Minibinder design against an ArnR1-like winged helix-turn-helix protein

Target, a bacterial ArnR1-like winged helix-turn-helix domain-containing protein (possibly one domain of it): MNIGLDGKAVSGATGKQKASVGQRRSNIEIIADMLRVGENGAGKTEIMYTANMSYHQIQKYLEYLVNQGFINKINIDNTMIAYQVTEPGFKLLKAIDTLLEMLESAEDAKR

Starting binder, 75 residues: SFDEYYEQFKVLLQLFRGSGNEEAAKNYKKYLEEFKKAMKKAKKAKSEEEKKEIEKEMIKLQRKMLEELDKVMDN

The two are predicted to dock like this:
């Protein structure tokens, strides 16, 4: 009966959790995930769901990224806000990915 | 290339400008300077053994830089 709880434990369907070693993503990995979702524009809820963040966390992180110019807050109309990654935001994402890829390669070569 | 890695790690400094964690920013910049020095040493290395040892140092520096970056959203 408790399969719902354990079913998520069996969610080996996510398969590729190697970057998430230690079960918890680093803050920089979370930021990268947010930027990826926002590359073509996204609402706050879509970013929060896809980057697996609490509502409090996404509000804090989005405010930070918008204030620093990595994401633009765009009012579509009175009821819809989209967040679009800026050119500096794309460069930031590339930098994060580069760092993580280099470390991933080093872990594979580690003896 | 390590030149590309260095350029990208400089971009990541921007994350600290809005952060209240000055200690992490200071440490990150220190490791970034050490990374640049190691990169120059690797370019002047006389053997593949020396180059490999320097590259291992550079990877350790990257790990340290990632640890400081992870603190950027910490209070």
């Amino acid at each position: 009966m408790n399969i719902g709880l354990d079913g998520k434990a069996v969610s080996g369907a996510t398969g590729k959790q190697k970057a998430s070693v230690g079960q918890r993503r680093s803050n920089i990995e979370i930021i990268a995930d947010m930027l990826r979702v926002g590359e073509n524009g996204a609402g706050k809820t879509e970013i929060m769901y896809t980057a697996n963040m609490s509502y409090h966390q996404i509000q804090k992180y989005l405010e930070y990224l918008v204030n620093q110019g990595f994401i633009n807050k765009i009012n579509i109309d009175n009821t819809m806000i989209a967040y679009q990654v800026t050119e500096p935001g794309f460069k930031l994402l590339k930098a994060i990915d580069t760092l993580l890829e280099m470390l991933e390669s080093a872990e594979d070569a580690k003896r | 290339s390590f030149d590309e890695y260095y350029e990208q790690f400089k971009v990541l400094l921007q994350l600290f400008r809005g952060s209240g964690n000055e200690e992490a920013a200071k440490n990150y910049k220190k490791y970034l300077e050490e990374f640049k020095k190691a990169m120059k040493k690797a370019k002047k290395a006389k053997s593949e053994e020396e180059k490999k040892e320097i590259e291992k140092e550079m990877i350790k520096l990257q790990r340290k830089m990632l640890e400081e970056l992870d603190k950027v959203m910490d209070n």

The site is mostly helical. One target helix presents a largely nonpolar strip running through L92, A95, I96, T98, L99, M102 and L103, with E107 beyond it. Nearby lie the target's S26, N27 and I28, and a patch around Y64, Q68 and F70. The starting binder meets this surface with its first and third helices. None of these binders has been made or tested, and all structures and binding effects are computed.

The first round changes Q to N at position 14 and G to S at position 18. As a result, predicted affinity is neither gained nor lost. The shorter N14 only grazes target F70, where Q14 rested against it, and S18 brushes target Q68 much as the glycine did. Binder R17 gains a hydrogen bond to the backbone of target Q68. These small shifts may offset each other, and the starting design remains the current lead.

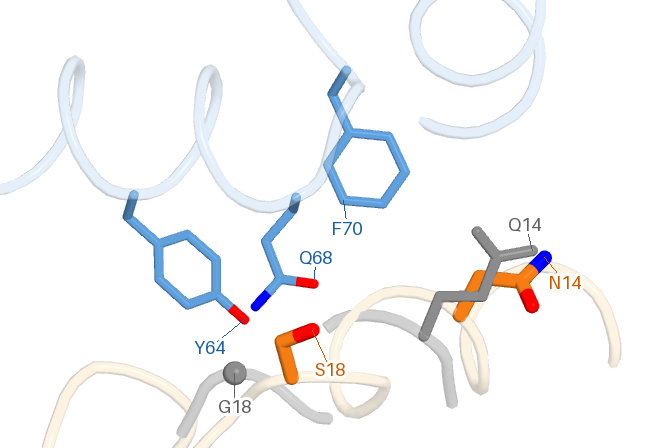
Q to N at position 14 and G to S at position 18, with old side chains gray, new ones orange, and target Y64, Q68 and F70 blue. Here and below, any dashes link polar atoms that lie close in one sampled model; some don't hold up in repeat predictions, and the text doesn't count them.

Next, K to H at position 56 is expected to leave the complex about as stable as before. Neither side chain at this third-helix position makes lasting contact with the target, which probably explains the indifference. The change is not kept.

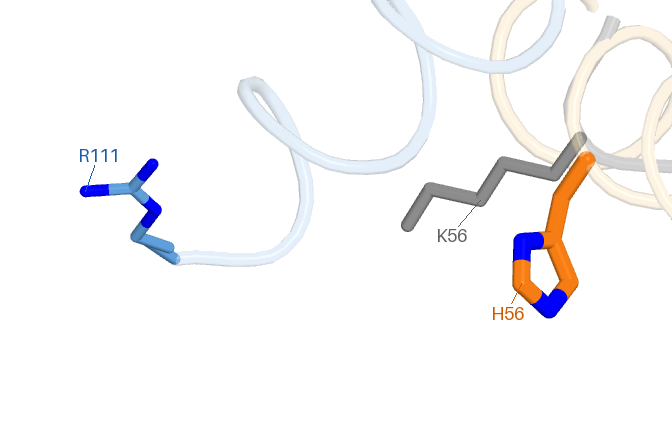
K to H at position 56, shown with target R111.

The variant with Y to Q at position 5 is predicted to bind more favorably than the current lead. The tyrosine, in the first helix, lay against target T98 and M102, while the glutamine lies against L99 and M102. Binder E4 now reaches target M102, binder Q8 reaches L99, and the backbone of binder L69 hydrogen-bonds to N27, though some other packing is lost. A slim, flexible side chain may let the helices settle better than a ring does. This variant becomes the current lead.

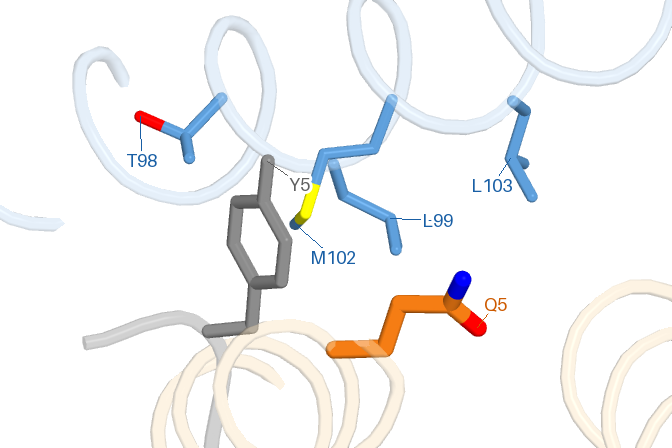
Y to Q at position 5, shown with target T98, L99, M102 and L103.

Given D to I at position 70, the model expects greatly diminished binding. At the end of the third helix, D70 sits against target S26 and hydrogen-bonds with N27, both through its own backbone and to the target's. Isoleucine keeps none of this, only grazing target I28, and the binder shifts on the target. A nonpolar side chain cannot accept hydrogen bonds, so the change likely removes an anchor. It is dropped.

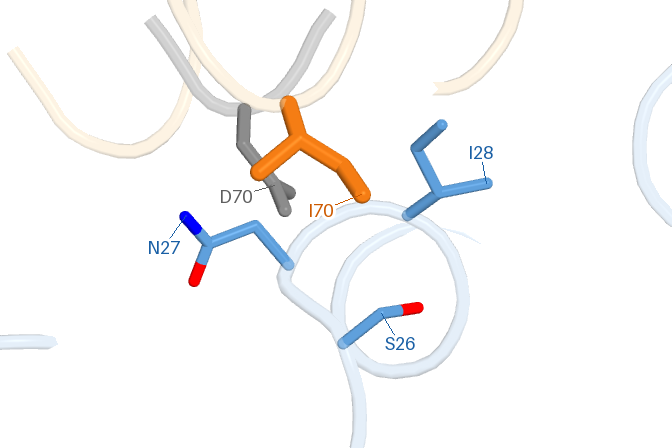
D to I at position 70, shown with target S26, N27 and I28.

The next round combines Q to L at position 62 with L to W at position 69, and much predicted affinity is lost. L62 adds target M102 to the glutamine's contact with L103. W69 extends from target I28 to I31, but the backbone hydrogen bond to N27 disappears. The large indole may crowd this corner, although the round cannot separate the two changes. Neither is kept.

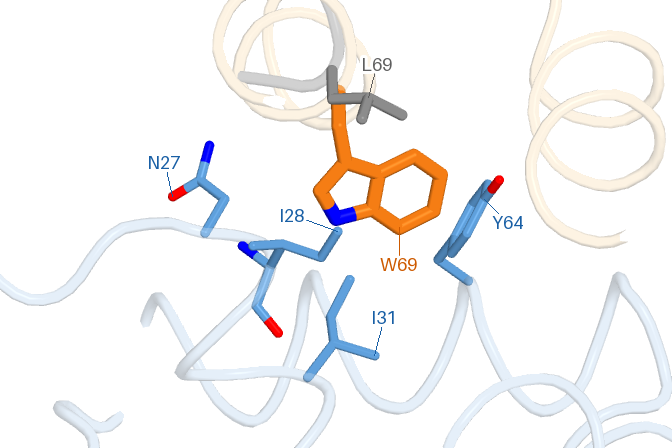
L to W at position 69, shown with target N27, I28, I31 and Y64.

Changing Q to T at position 8 is expected to weaken the complex. From the first helix, Q8 stretches across target A95, T98 and L99, whereas threonine reaches only A95. The short, branched side chain seems unable to cover the strip, and the glutamine stays.

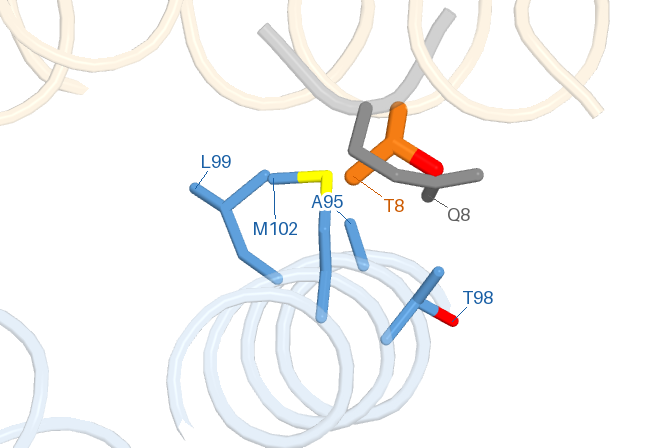
Q to T at position 8, shown with target A95, T98, L99 and M102.

With D to Y at position 70, the variant is predicted to bind less favorably than the current lead. Tyrosine leans on target S26 and I28 and keeps its own backbone hydrogen bond to N27, but loses the aspartate's bond to the target backbone. Retaining part of the network may be why it costs less than isoleucine. The aspartate stays.

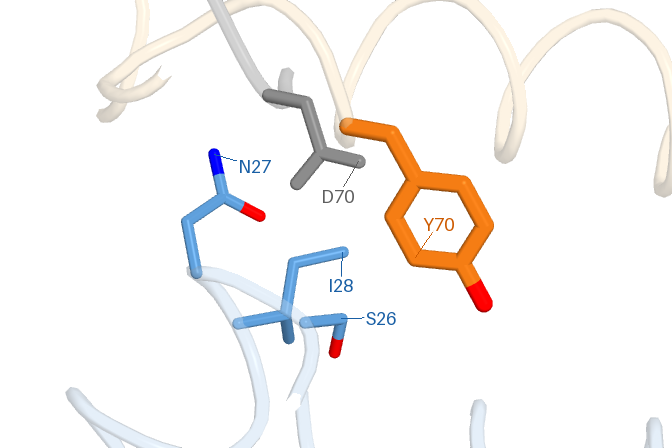
D to Y at position 70, shown with target S26, N27 and I28.

Given Q to H at position 8, the model expects diminished binding. Histidine holds on to target A95 and T98 but misses L99. Taken with the threonine result, this suggests that the position suits a long, flexible side chain that can lie along the target helix. The change is set aside.

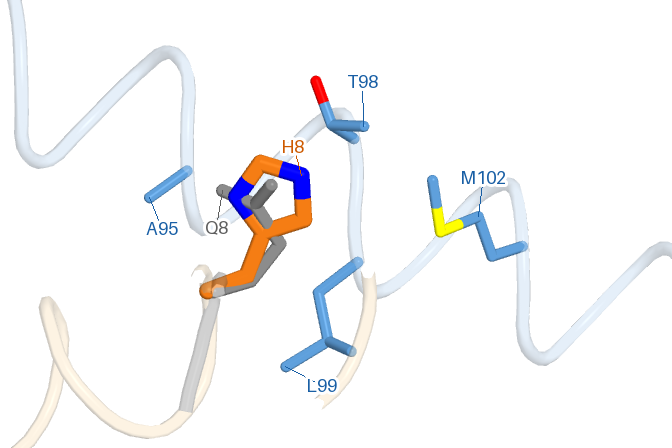
Q to H at position 8, shown with target A95, T98, L99 and M102.

As a result of Q to H at position 5, predicted affinity is lost. H5 touches target M102 but no longer L99, and the backbone hydrogen bond from binder L69 to target N27 goes too. Both rings tried here trail glutamine, consistent with a preference for something slimmer and more pliable. The current lead keeps Q5.

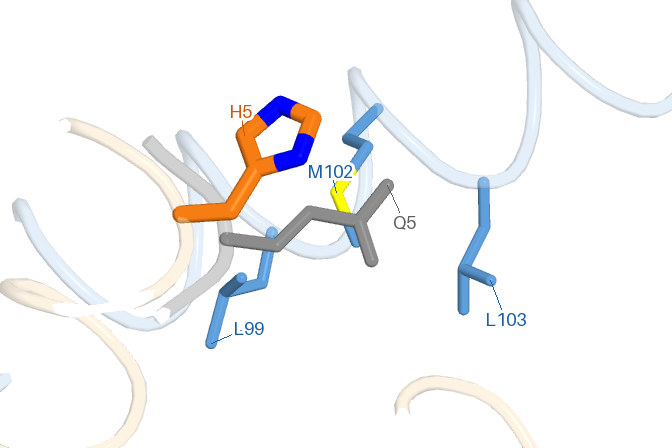
Q to H at position 5, shown with target L99, M102 and L103.

Changing L to I at position 69 is expected to weaken the complex. Isoleucine still rests on target I28, but its backbone no longer bonds to N27, which picks up a hydrogen bond from binder D74 instead. Branching close to the backbone may disturb how the helix end sits. Leucine is retained.

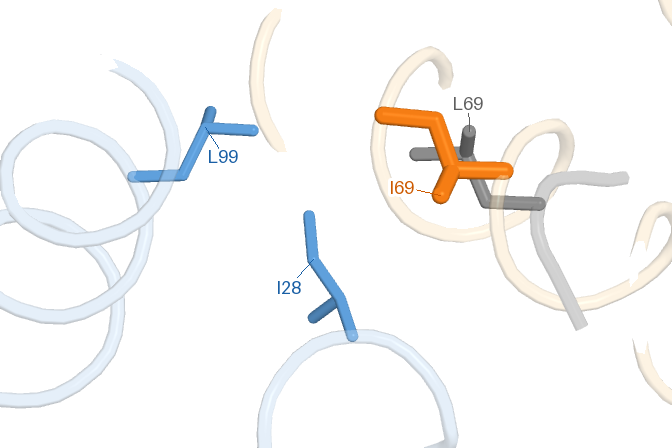
L to I at position 69, shown with target I28 and L99.

In simulations, the variant with F to Q at position 16 is predicted to bind far less favorably than the current lead. F16 only skims target Y64, and Q16 makes no lasting contact, a difference too small to explain the result. The ring may instead support the binder's own fold at the end of its first helix. The change is discarded.

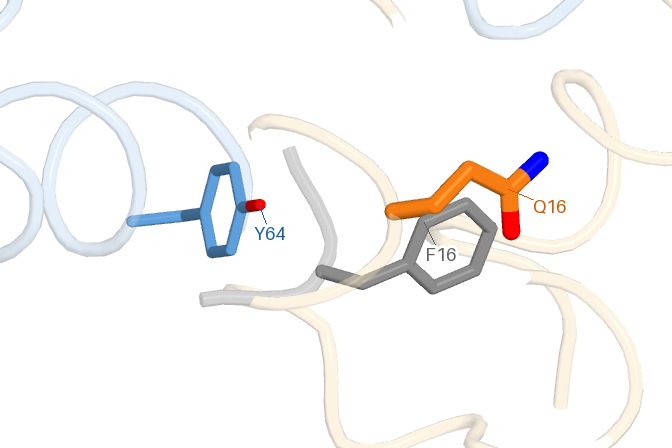
F to Q at position 16, shown with target Y64.

Given L to N at position 15, the model expects greatly diminished binding. L15 nestles against target L92 while its backbone hydrogen-bonds to Y64. With asparagine, the model cannot place the binder reliably, so the new contacts are unknown. A polar amide is plausibly a poor match for this nonpolar spot, and leucine stays.

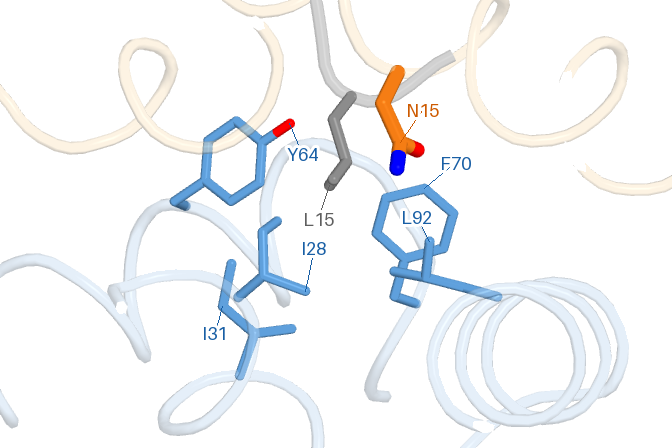
L to N at position 15, shown with target I28, I31, Y64, F70 and L92.

As a result of L to F at position 69, much predicted affinity is lost. Like tryptophan, phenylalanine reaches target I28 and I31 but gives up the backbone hydrogen bond to N27. Every replacement tried here loses that bond, and the bulky rings fare worst, which suggests that leucine's shape matters more than extra nonpolar surface. The change is not kept.

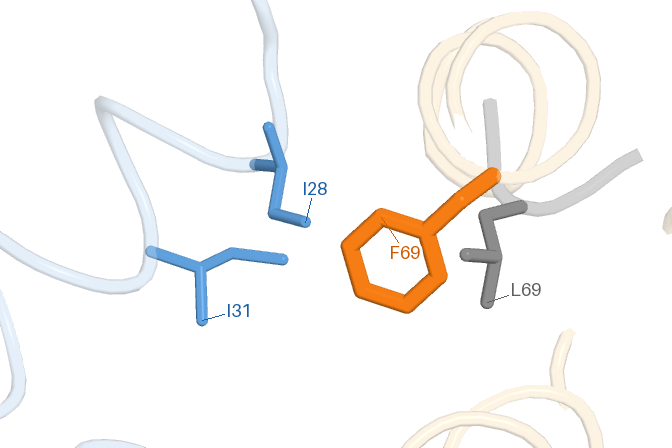
L to F at position 69, shown with target I28 and I31.

Changing L to K at position 66 is expected to strengthen the complex. From the third helix, L66 rested on target L103. Lysine keeps that contact, adds I28 and L100, and hydrogen-bonds to S26. Its long hydrocarbon stem can serve as nonpolar packing while its amino tip finds a polar partner, which likely suits this boundary in the site. Binder Q5 and Q8 lose touch with target L99, so those contacts appear dispensable. This variant becomes the current lead.

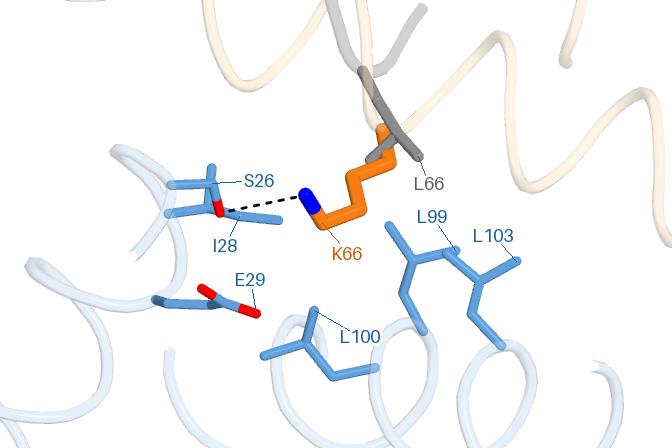
L to K at position 66, shown with target S26, I28, E29, L99, L100 and L103.

With F to V at position 9 and L to V at position 12, the variant is predicted to bind less favorably than the current lead. Both original residues press on target L99. V9 barely reaches it, and V12 keeps only target A95 and I96. The smaller side chains probably leave the middle of the strip underfilled, though the share of each is unknown. Both changes are dropped.

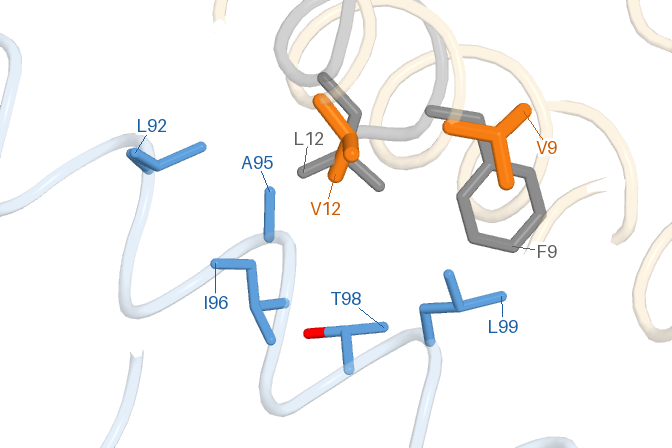
F to V at position 9 and L to V at position 12, shown with target L92, A95, I96, T98 and L99.

Given Q to I at position 14, the model expects essentially unaltered binding. In the current lead, Q14 only grazes target F70, and isoleucine sits more firmly against it. The lack of benefit suggests that this edge contact carries little weight. Glutamine stays.

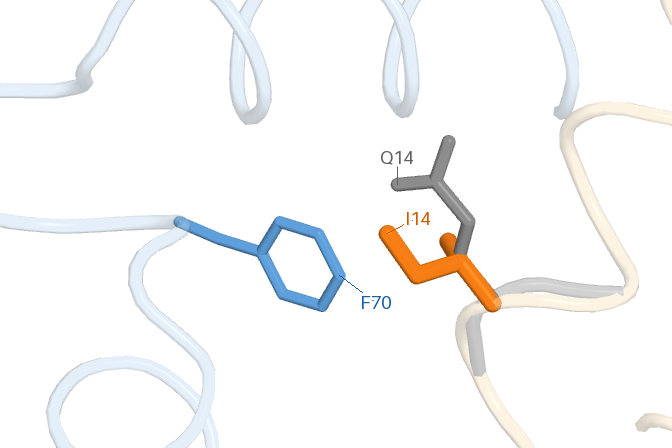
Q to I at position 14, shown with target F70.

With F to H at position 16, predicted affinity is neither gained nor lost. Histidine skims target Y64 just as phenylalanine does. Since glutamine was costly here, albeit in an earlier lead, a flat ring may be what the position needs. The current lead keeps F16.

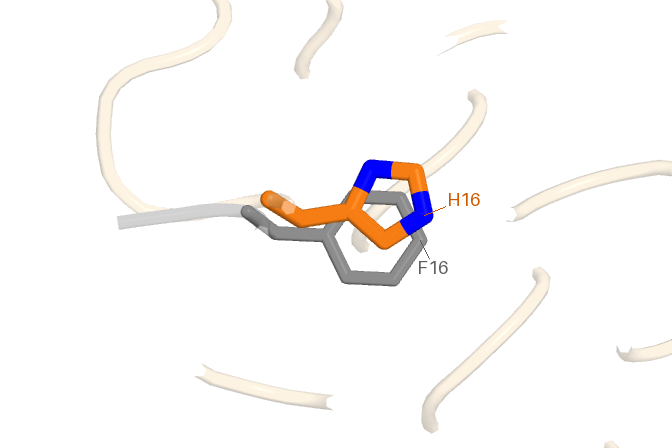
F to H at position 16, with no target residue near enough to be drawn.

Changing R to D at position 17 together with Q to A at position 62 is expected to strengthen the complex. In the loop after the first helix, R17 brushed target Q68, and D17 brushes both Y64 and Q68. A62 touches target M102 in place of the glutamine's L99 and L103. Binder Q5 and F9 gain target T98, and F9 also gains M102. The small alanine may let the helices close on the strip, but neither change is tested alone. Both are carried forward.

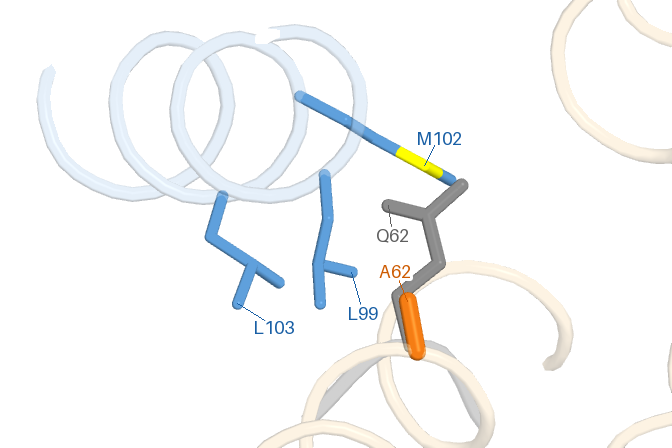
Q to A at position 62, shown with target L99, M102 and L103.

That variant is the best overall. It carries Q5, D17, A62 and K66, has a confidently modelled interface, and is predicted to bind far better than the starting design.

Final binder: SFDEQYEQFKVLLQLFDGSGNEEAAKNYKKYLEEFKKAMKKAKKAKSEEEKKEIEKEMIKLARKMKEELDKVMDN

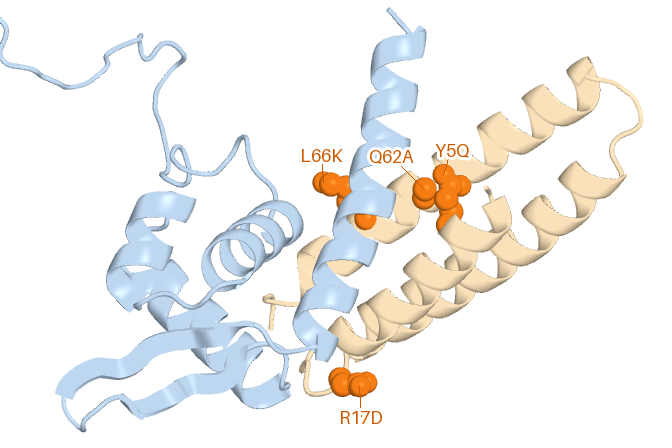
The final complex, with the target pale blue, the binder pale orange, and side chains that differ from the start as orange spheres.

The predictions favor a binder that covers the target's nonpolar strip with F9 and L12, sets L15 against target L92, and flanks these with flexible glutamines at positions 5 and 8. On the third helix, they favor a long side chain with a polar tip at position 66, reaching from target L103 to S26, along with leucine at 69 and aspartate at 70 to hydrogen-bond around target N27. Alanine at 62 and aspartate at 17 are favored as a pair. Binder R63 pairs with target E107 and binder M73 rests on target K60, Y61 and Y64, though neither is varied. Binder positions 14, 18 and 56 look tolerant, and position 16 seems to need a ring.

The predictions argue against rings at binder positions 5, 8 and 69, branching near the backbone at 8 and 69, shrinking 9 and 12 together, a small polar residue at 15, and trading the aspartate at 70 for nonpolar bulk.